Q: The target is a head-tail adaptor protein from Clostridia, possibly just one domain of it. What chemical problem does the site pose?

A: Its strands mix aromatic side chains with charged ones and exposed backbone. A binder has to cover the greasy patches while satisfying the polar groups between them. All structures and binding outcomes here are computed, not measured.

Q: The target sequence is: MDISALNSRITIQKSNSVCDEVGNYTLRWEDYFSCYATISNASGGEDEKGDVAENESLSFTVRYCKKAVGVNSTEYRISFNNKTYNIKYVDLMGFKKKSIKFKAELVV

The starting nanobody, numbered sequentially rather than by an antibody scheme, is: QVQLVESGGGLVQVGGSLRLSCVVSGSSFDIALIGWYRQAPGKRREMVADIAADDYIEYAGSVKGRFTISRDNAKKTSYLQMNNVKPEDTGVYYCRLFLQKDYWGQGTQVTVSS

Predicted structure:
């Protein structure tokens, strides 16, 4: 994989359910691991101010590894550039064990 | 709280070798991306080497083949082995830990003399 294609740092977080003293369950997010990703727009983006950085949907392509293969859309999310993205789709890229693509949407 | 302490800097002759160390406390070192950056006077800070939690390593083109980054998760320490140093390697070297946000050390000075 070309080094220029892995040019953004991201953190993947995992959710845990935690029961409080009253029996209520709350969702807690913990850091799972940080890695490089290639980031792309769903539509190809814009070339003017208010372009990629303002897009609400991004694709994150990471290297295949044990930690990344366990990531799913229900228990994990992505932190990038001080913003949080909910994972909507995980693409295993034909199961070739080279890269994994996460399609994600910005949490407002 | 996260603290990063760099060491190993100093004066080194052109063509010589030097090993920098970065000890990290107060964080989940083994899941973080660890990097080394440097800054020469009057220039902006630039990336030298990074090592991600999945052990993927990236080097700046100017140091590839001469510098080696490594990490020891048991000791929560990253190393930067600098071989065949050149005058342009002079600067303050900073350890960087990335986990959602950046954490930086105070830096260690490396001076390459001819």
């Amino acid at each position: 994989m070309d080094i220029s294609a892995l040019n953004s740092r991201i953190t993947i977080q995992k959710s845990n359910s935690v029961c409080d003293e009253v029996g209520n369950y709350t969702l807690r997010w913990e850091d799972y691991f940080s890695c490089y990703a290639t980031i792309s727009n769903a539509s190809g983006g814009e070339d003017e101010k208010g372009d990629v950085a303002e897009n609400e949907s991004l694709s994150f392509t990471v290297r295949y590894c044990k930690k990344a293969v366990g990531v799913n859309s229900t228990e994990y999310r992505i932190s990038f550039n001080n913003k949080t993205y909910n994972i909507k789709y995980v693409d295993l890229m034909g199961f070739k064990k080279k890269s994994i693509k996460f399609k994600a949407e910005l949490v407002v | 709280q996260v603290q990063l302490v760099e060491s190993g800097g100093g004066l080194v002759q052109v063509g010589g070798s030097l090993r920098l160390s970065c000890v990290v406390s107060g964080s989940s070192f083994d899941i973080a991306l660890i990097g080394w950056y440097r800054q020469a006077p009057g220039k902006r800070r630039e990336m030298v080497a990074d090592i991600a939690a999945d052990d993927y390593i990236e080097y700046a083109g100017s140091v590839k083949g001469r510098f080696t980054i490594s990490r020891d998760n048991a000791k929560k320490t990253s190393y930067l082995q600098m071989n065949n140093v050149k005058p342009e390697d002079t600067g303050v070297y900073y350890c960087r830990l990335f986990l959602q946000k950046d954490y930086w050390g105070q830096g260690t000075q490396v001076t390459v003399s001819s």

Each round is compared with the best design so far. For the first, I claim that Ile31Asn leaves binding about equal. True or false?

A: False; predicted binding is far worse. The binder's Ile31, in CDR1, packs against target Asp31, Tyr32 and Phe33 and shares a backbone hydrogen bond with Ser34. The asparagine variant has no reliable pose, so lost hydrophobic contact is only a plausible cause.

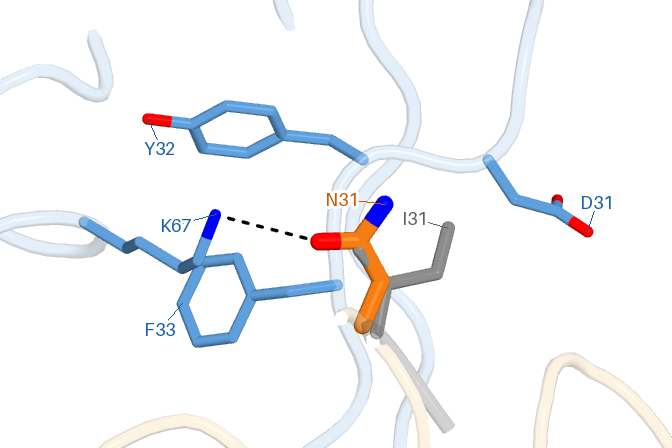
Ile31Asn near target Asp31, Tyr32, Phe33 and Lys67, with the old side chain gray, the new one orange and target residues blue. Dashes in these pictures mark polar contacts in a single prediction; the text follows the consensus of the predictions, so the two can differ.

Q: After Ile31Phe, does binding go down?

A: Yes, the prediction drops sharply, again without a dependable pose. Phenylalanine is hydrophobic too, so size or shape presumably matters against target Tyr32 and Phe33.

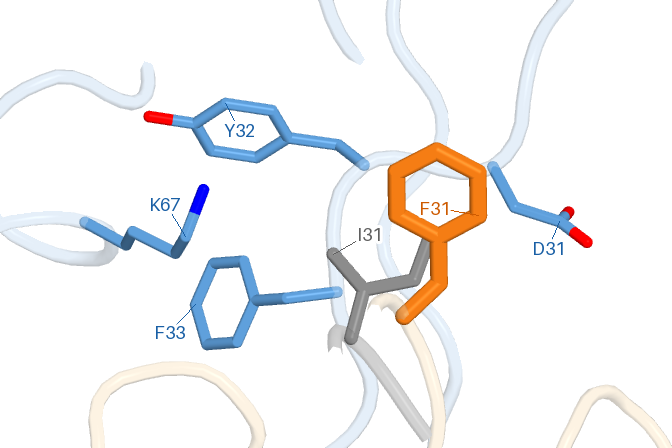
Ile31Phe near target Asp31, Tyr32, Phe33 and Lys67.

Q: Estimate whether Ala53Gly, in CDR2, improves, impairs or maintains binding.

A: It improves predicted binding and is kept. Position 53 stops touching target Phe33, retains its backbone hydrogen bond with Ser34 and gains one to Lys67. Binder Ala52 now meets target Cys35, and binder Asp54 meets Phe33. Glycine's flexibility may let the loop settle more favorably.

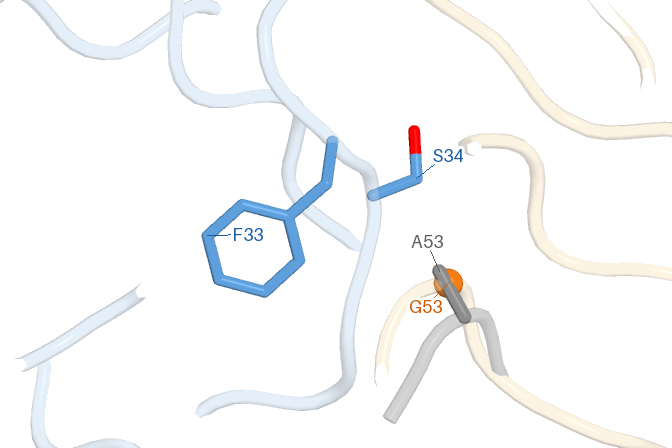
Ala53Gly beside target Phe33 and Ser34.

Q: With Gly53 in place, how is binding affected by Ile31Asn?

A: Very negatively, in the model. Asparagine keeps the backbone bond with target Ser34, touches Tyr32 and Phe33, and hydrogen-bonds to Tyr32's backbone, but loses contact with Asp31. The added bond apparently cannot replace a nonpolar side chain against these rings.

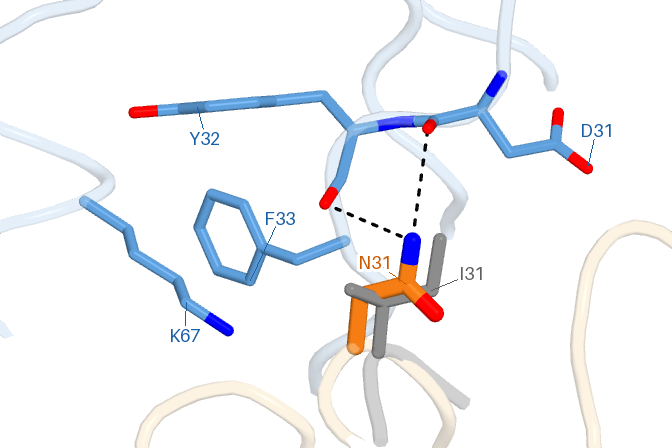
Ile31Asn beside target Asp31, Tyr32, Phe33 and Lys67.

Q: Does Leu33Tyr, in CDR1, make this a weaker binder?

A: Yes, it is predicted to be much weaker. Binder Leu33 lies against target Arg9 and Tyr36. Tyrosine may be too bulky there, though the variant yields no trustworthy pose to check.

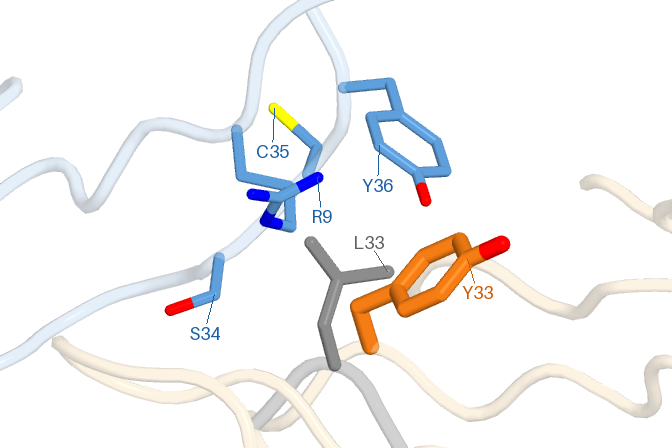
Leu33Tyr near target Arg9, Ser34, Cys35 and Tyr36.

Q: Is the binder improved by Glu58Lys, in CDR2?

A: The predictions say so, and it carries forward. Glutamate has no steady contact, whereas lysine packs against target Tyr36 and hydrogen-bonds to Leu6's backbone. Binder Ala52 loses touch with target Cys35. The gain may come from covering the ring or from removing a negative charge.

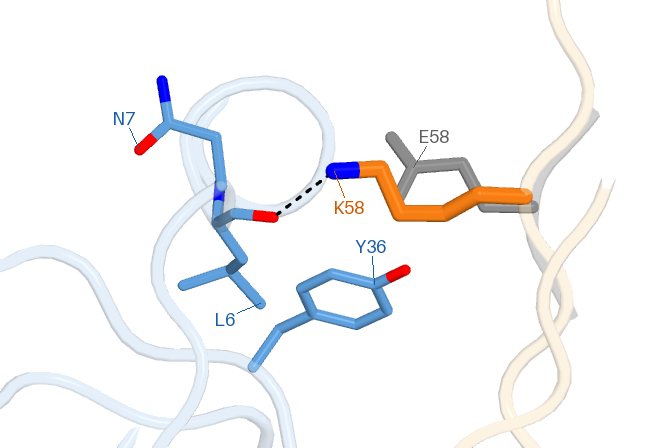
Glu58Lys beside target Leu6, Asn7 and Tyr36.

Q: I claim Gly53Asp binds about as well as the best design so far. True or false?

A: True, as modelled, so glycine stays. Aspartate trades the backbone bonds to target Ser34 and Lys67 for a salt bridge with Arg63. Binder Leu33 and Tyr56 gain packing, while Asp54 loses some and Asp50 loses its hydrogen bond to target Tyr36. These changes seem to cancel.

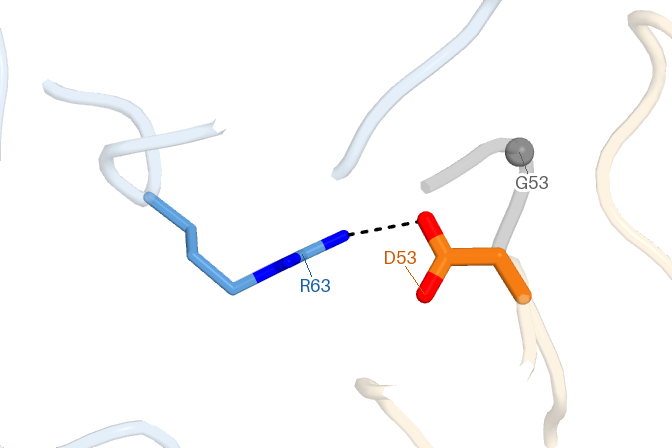
Gly53Asp near target Arg63, with the old binder laid onto the new pose.

Q: Does binding fall after Leu33Ile?

A: No, predicted binding rises, and isoleucine is kept. It holds leucine's contacts with target Arg9 and Tyr36 and adds Ser34 and Cys35, although binder Phe98 loses a backbone bond to Ser34. Branching nearer the backbone probably fits this strand more snugly.

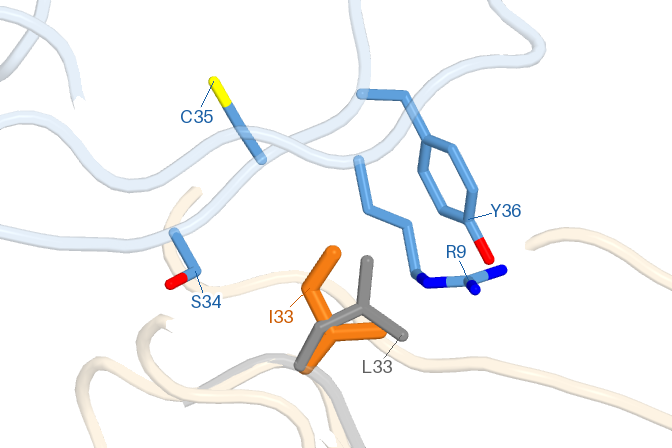
Leu33Ile beside target Arg9, Ser34, Cys35 and Tyr36.

Q: Would you expect Lys58Met to improve, impair or maintain binding?

A: It likely maintains it, and lysine stays. Methionine gives up the hydrogen bonds lysine now makes to target Asn7 and Leu6's backbone, but still rests on Tyr36. Those bonds and the positive charge therefore look dispensable.

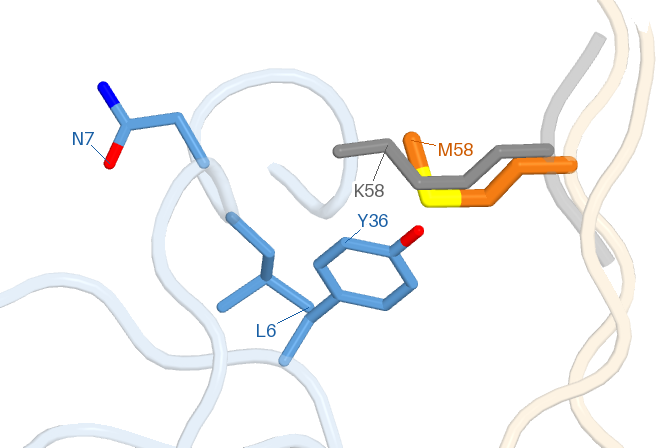
Lys58Met beside target Leu6, Asn7 and Tyr36.

Q: What does Asp54Glu, in CDR2, do to binding?

A: It lowers the predicted affinity. Aspartate packs against target Phe33 and Cys65 and holds Arg63 by a salt bridge and a backbone hydrogen bond. Glutamate makes no lasting contact, and binder Gly53 loses both backbone bonds. Although binder Asp55 takes over the salt bridge, the extra methylene seems to unseat the loop.

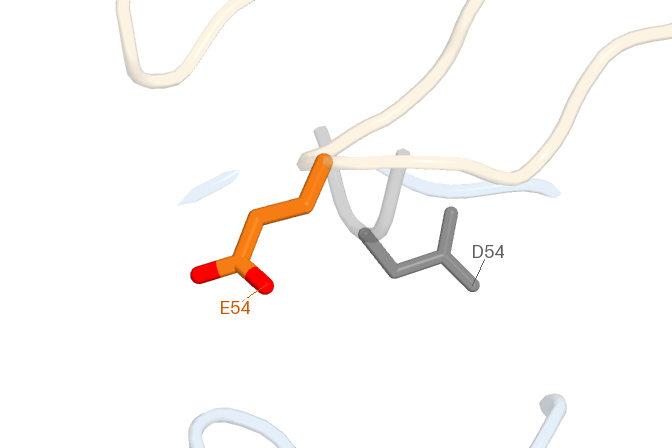
Asp54Glu, with the old binder laid onto the new pose and no target residue close enough to draw.

Q: Does Asp30Glu, in CDR1, weaken the binder?

A: No, computed binding is essentially unchanged, and aspartate remains. Either acid only grazes target Lys67, so length probably matters little at this edge.

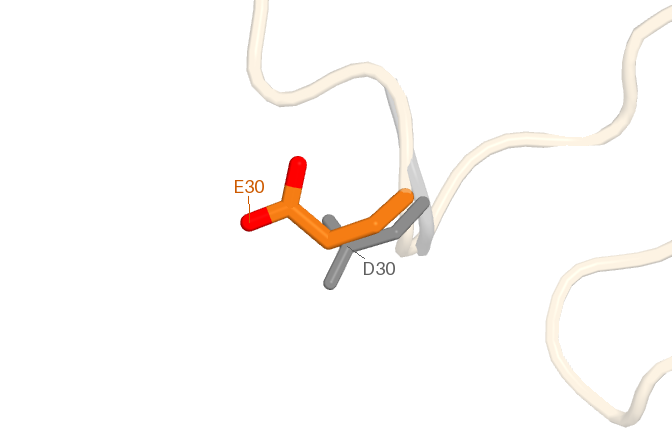
Asp30Glu, with no target residue close enough to draw.

Q: Is Ile31Ala an improvement?

A: It appears not; predicted binding worsens. Alanine still hydrogen-bonds to target Ser34 through its backbone but loses the packing against Asp31, Tyr32 and Phe33. A methyl group seems too small to cover that patch.

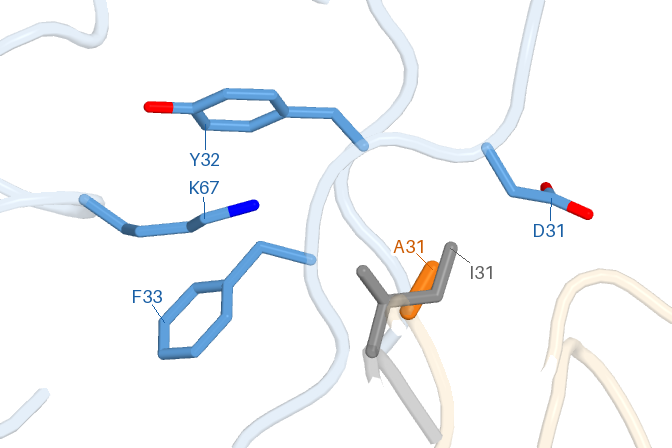
Ile31Ala beside target Asp31, Tyr32, Phe33 and Lys67.

Q: Ala52Gly, in CDR2, binds about as well as the best design so far. True or false?

A: True in the predictions, so alanine stays. Its contact with target Tyr36 gives way to a faint touch on Ser34, while binder Asp54 picks up target Cys35. The methyl's contribution appears small or replaceable.

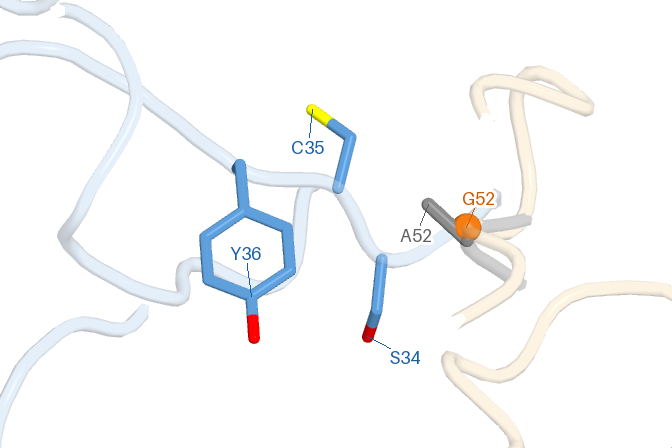
Ala52Gly beside target Ser34, Cys35 and Tyr36.

Q: With Leu99Tyr, in CDR3, does binding decline?

A: Yes, steeply, according to the model. Leucine packs against target Asp31, whereas tyrosine merely brushes Thr11, Asp31 and Ser34. The ring may fit poorly, but the contacts do not fully explain so large a drop.

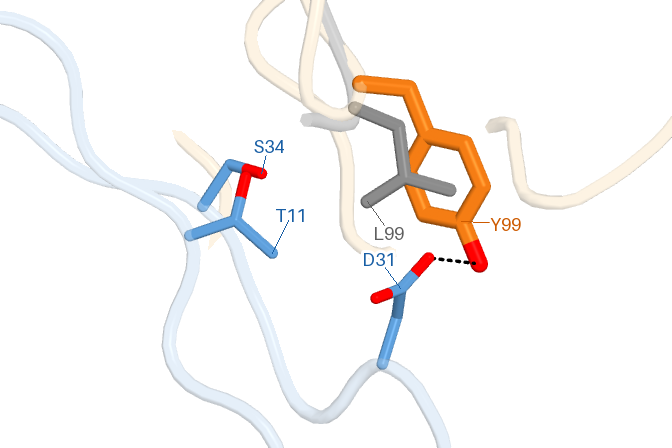
Leu99Tyr beside target Thr11, Asp31 and Ser34.

Q: What is your estimate for Lys58Tyr: better, worse or level?

A: Level, as computed, and lysine is retained. Tyrosine loses the bonds to target Leu6 and Asn7 but still packs against Tyr36. Binder Arg96 gains a hydrogen bond to that residue as Ala52 loses contact with it. Covering Tyr36 is what lysine, methionine and tyrosine share.

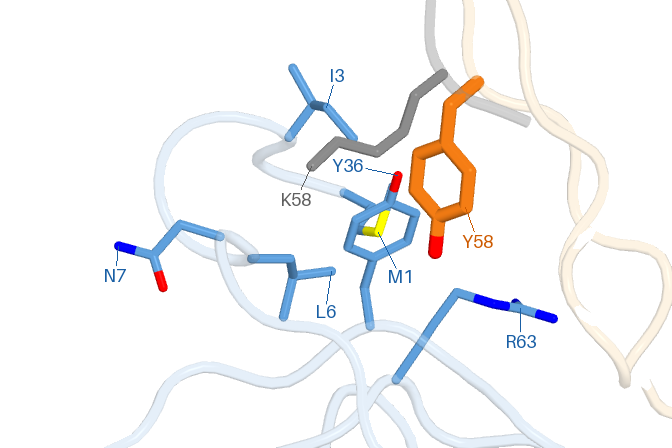
Lys58Tyr near target Met1, Ile3, Leu6, Asn7, Tyr36 and Arg63.

Q: How does binding respond to Phe98Leu, in CDR3?

A: It is predicted to fall a long way. Phenylalanine spans target Arg9, Ile10 and Ser34; leucine packs only against Arg9. Binder Ile33, Asp54 and Arg96 also lose contacts, despite new backbone bonds from Leu98 to target Ser34 and Leu99 to target Thr11. The broad ring probably steadies the wider interface.

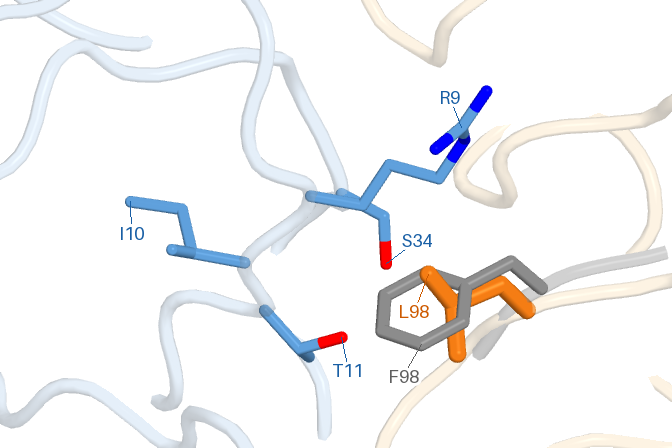
Phe98Leu beside target Arg9, Ile10, Thr11 and Ser34.

Q: Does Asp54Trp give a weaker binder?

A: Yes, far weaker by prediction. Tryptophan still packs against target Phe33 and Cys65 but loses both links to Arg63. As with glutamate, binder Tyr56 gains contact with target Tyr36 while Gly53 loses its backbone bonds. This position seems to need a short acid.

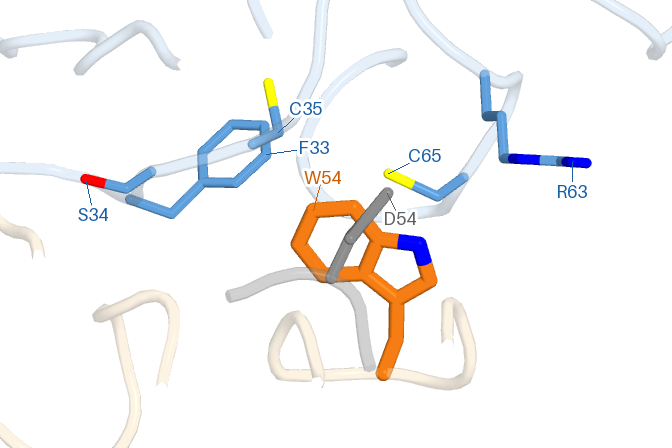
Asp54Trp beside target Phe33, Ser34, Cys35, Arg63 and Cys65.

Q: Which design is best overall?

A: Leu33Ile/Ala53Gly/Glu58Lys, with a confidently modelled interface and far better predicted binding than the start: QVQLVESGGGLVQVGGSLRLSCVVSGSSFDIAIIGWYRQAPGKRREMVADIAGDDYIKYAGSVKGRFTISRDNAKKTSYLQMNNVKPEDTGVYYCRLFLQKDYWGQGTQVTVSS

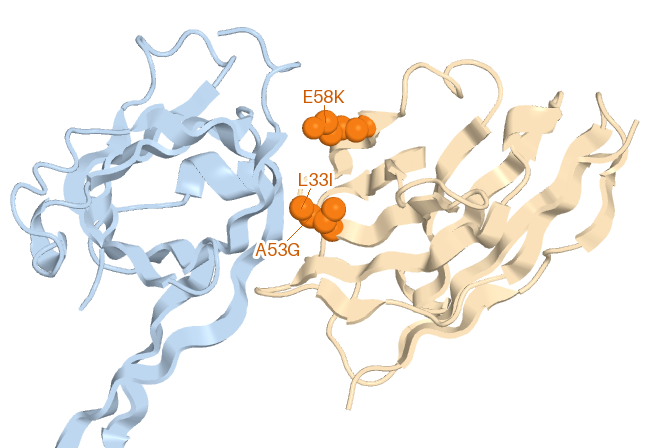
The whole final complex, with the target pale blue, the binder pale orange and side chains that differ from the start as orange spheres.

Q: What does this target want from a binder?

A: The predictions favor close-fitting hydrophobic side chains along the target strand from Asp31 to Tyr36: isoleucine at binder positions 31 and 33, phenylalanine at 98 and leucine at 99. They favor aspartate at 54 facing target Arg63, and glycine or aspartate over alanine at 53. Position 58 needs a side chain that reaches target Tyr36, whether lysine, methionine or tyrosine, while 30 and 52 tolerate the small changes tried.

Binder Asp50 bonds to target Tyr36, Gln100 to Thr11, Gln13 and Asp31, and Asp102 pairs with Arg9, but their importance is untested.

The predictions argue against the aromatic replacements tried at binder positions 31, 33, 54 and 99, asparagine or alanine at 31, leucine at 98, and glutamate at 54 or 58. Extra hydrogen bonds do not appear to make up for a poorer fit.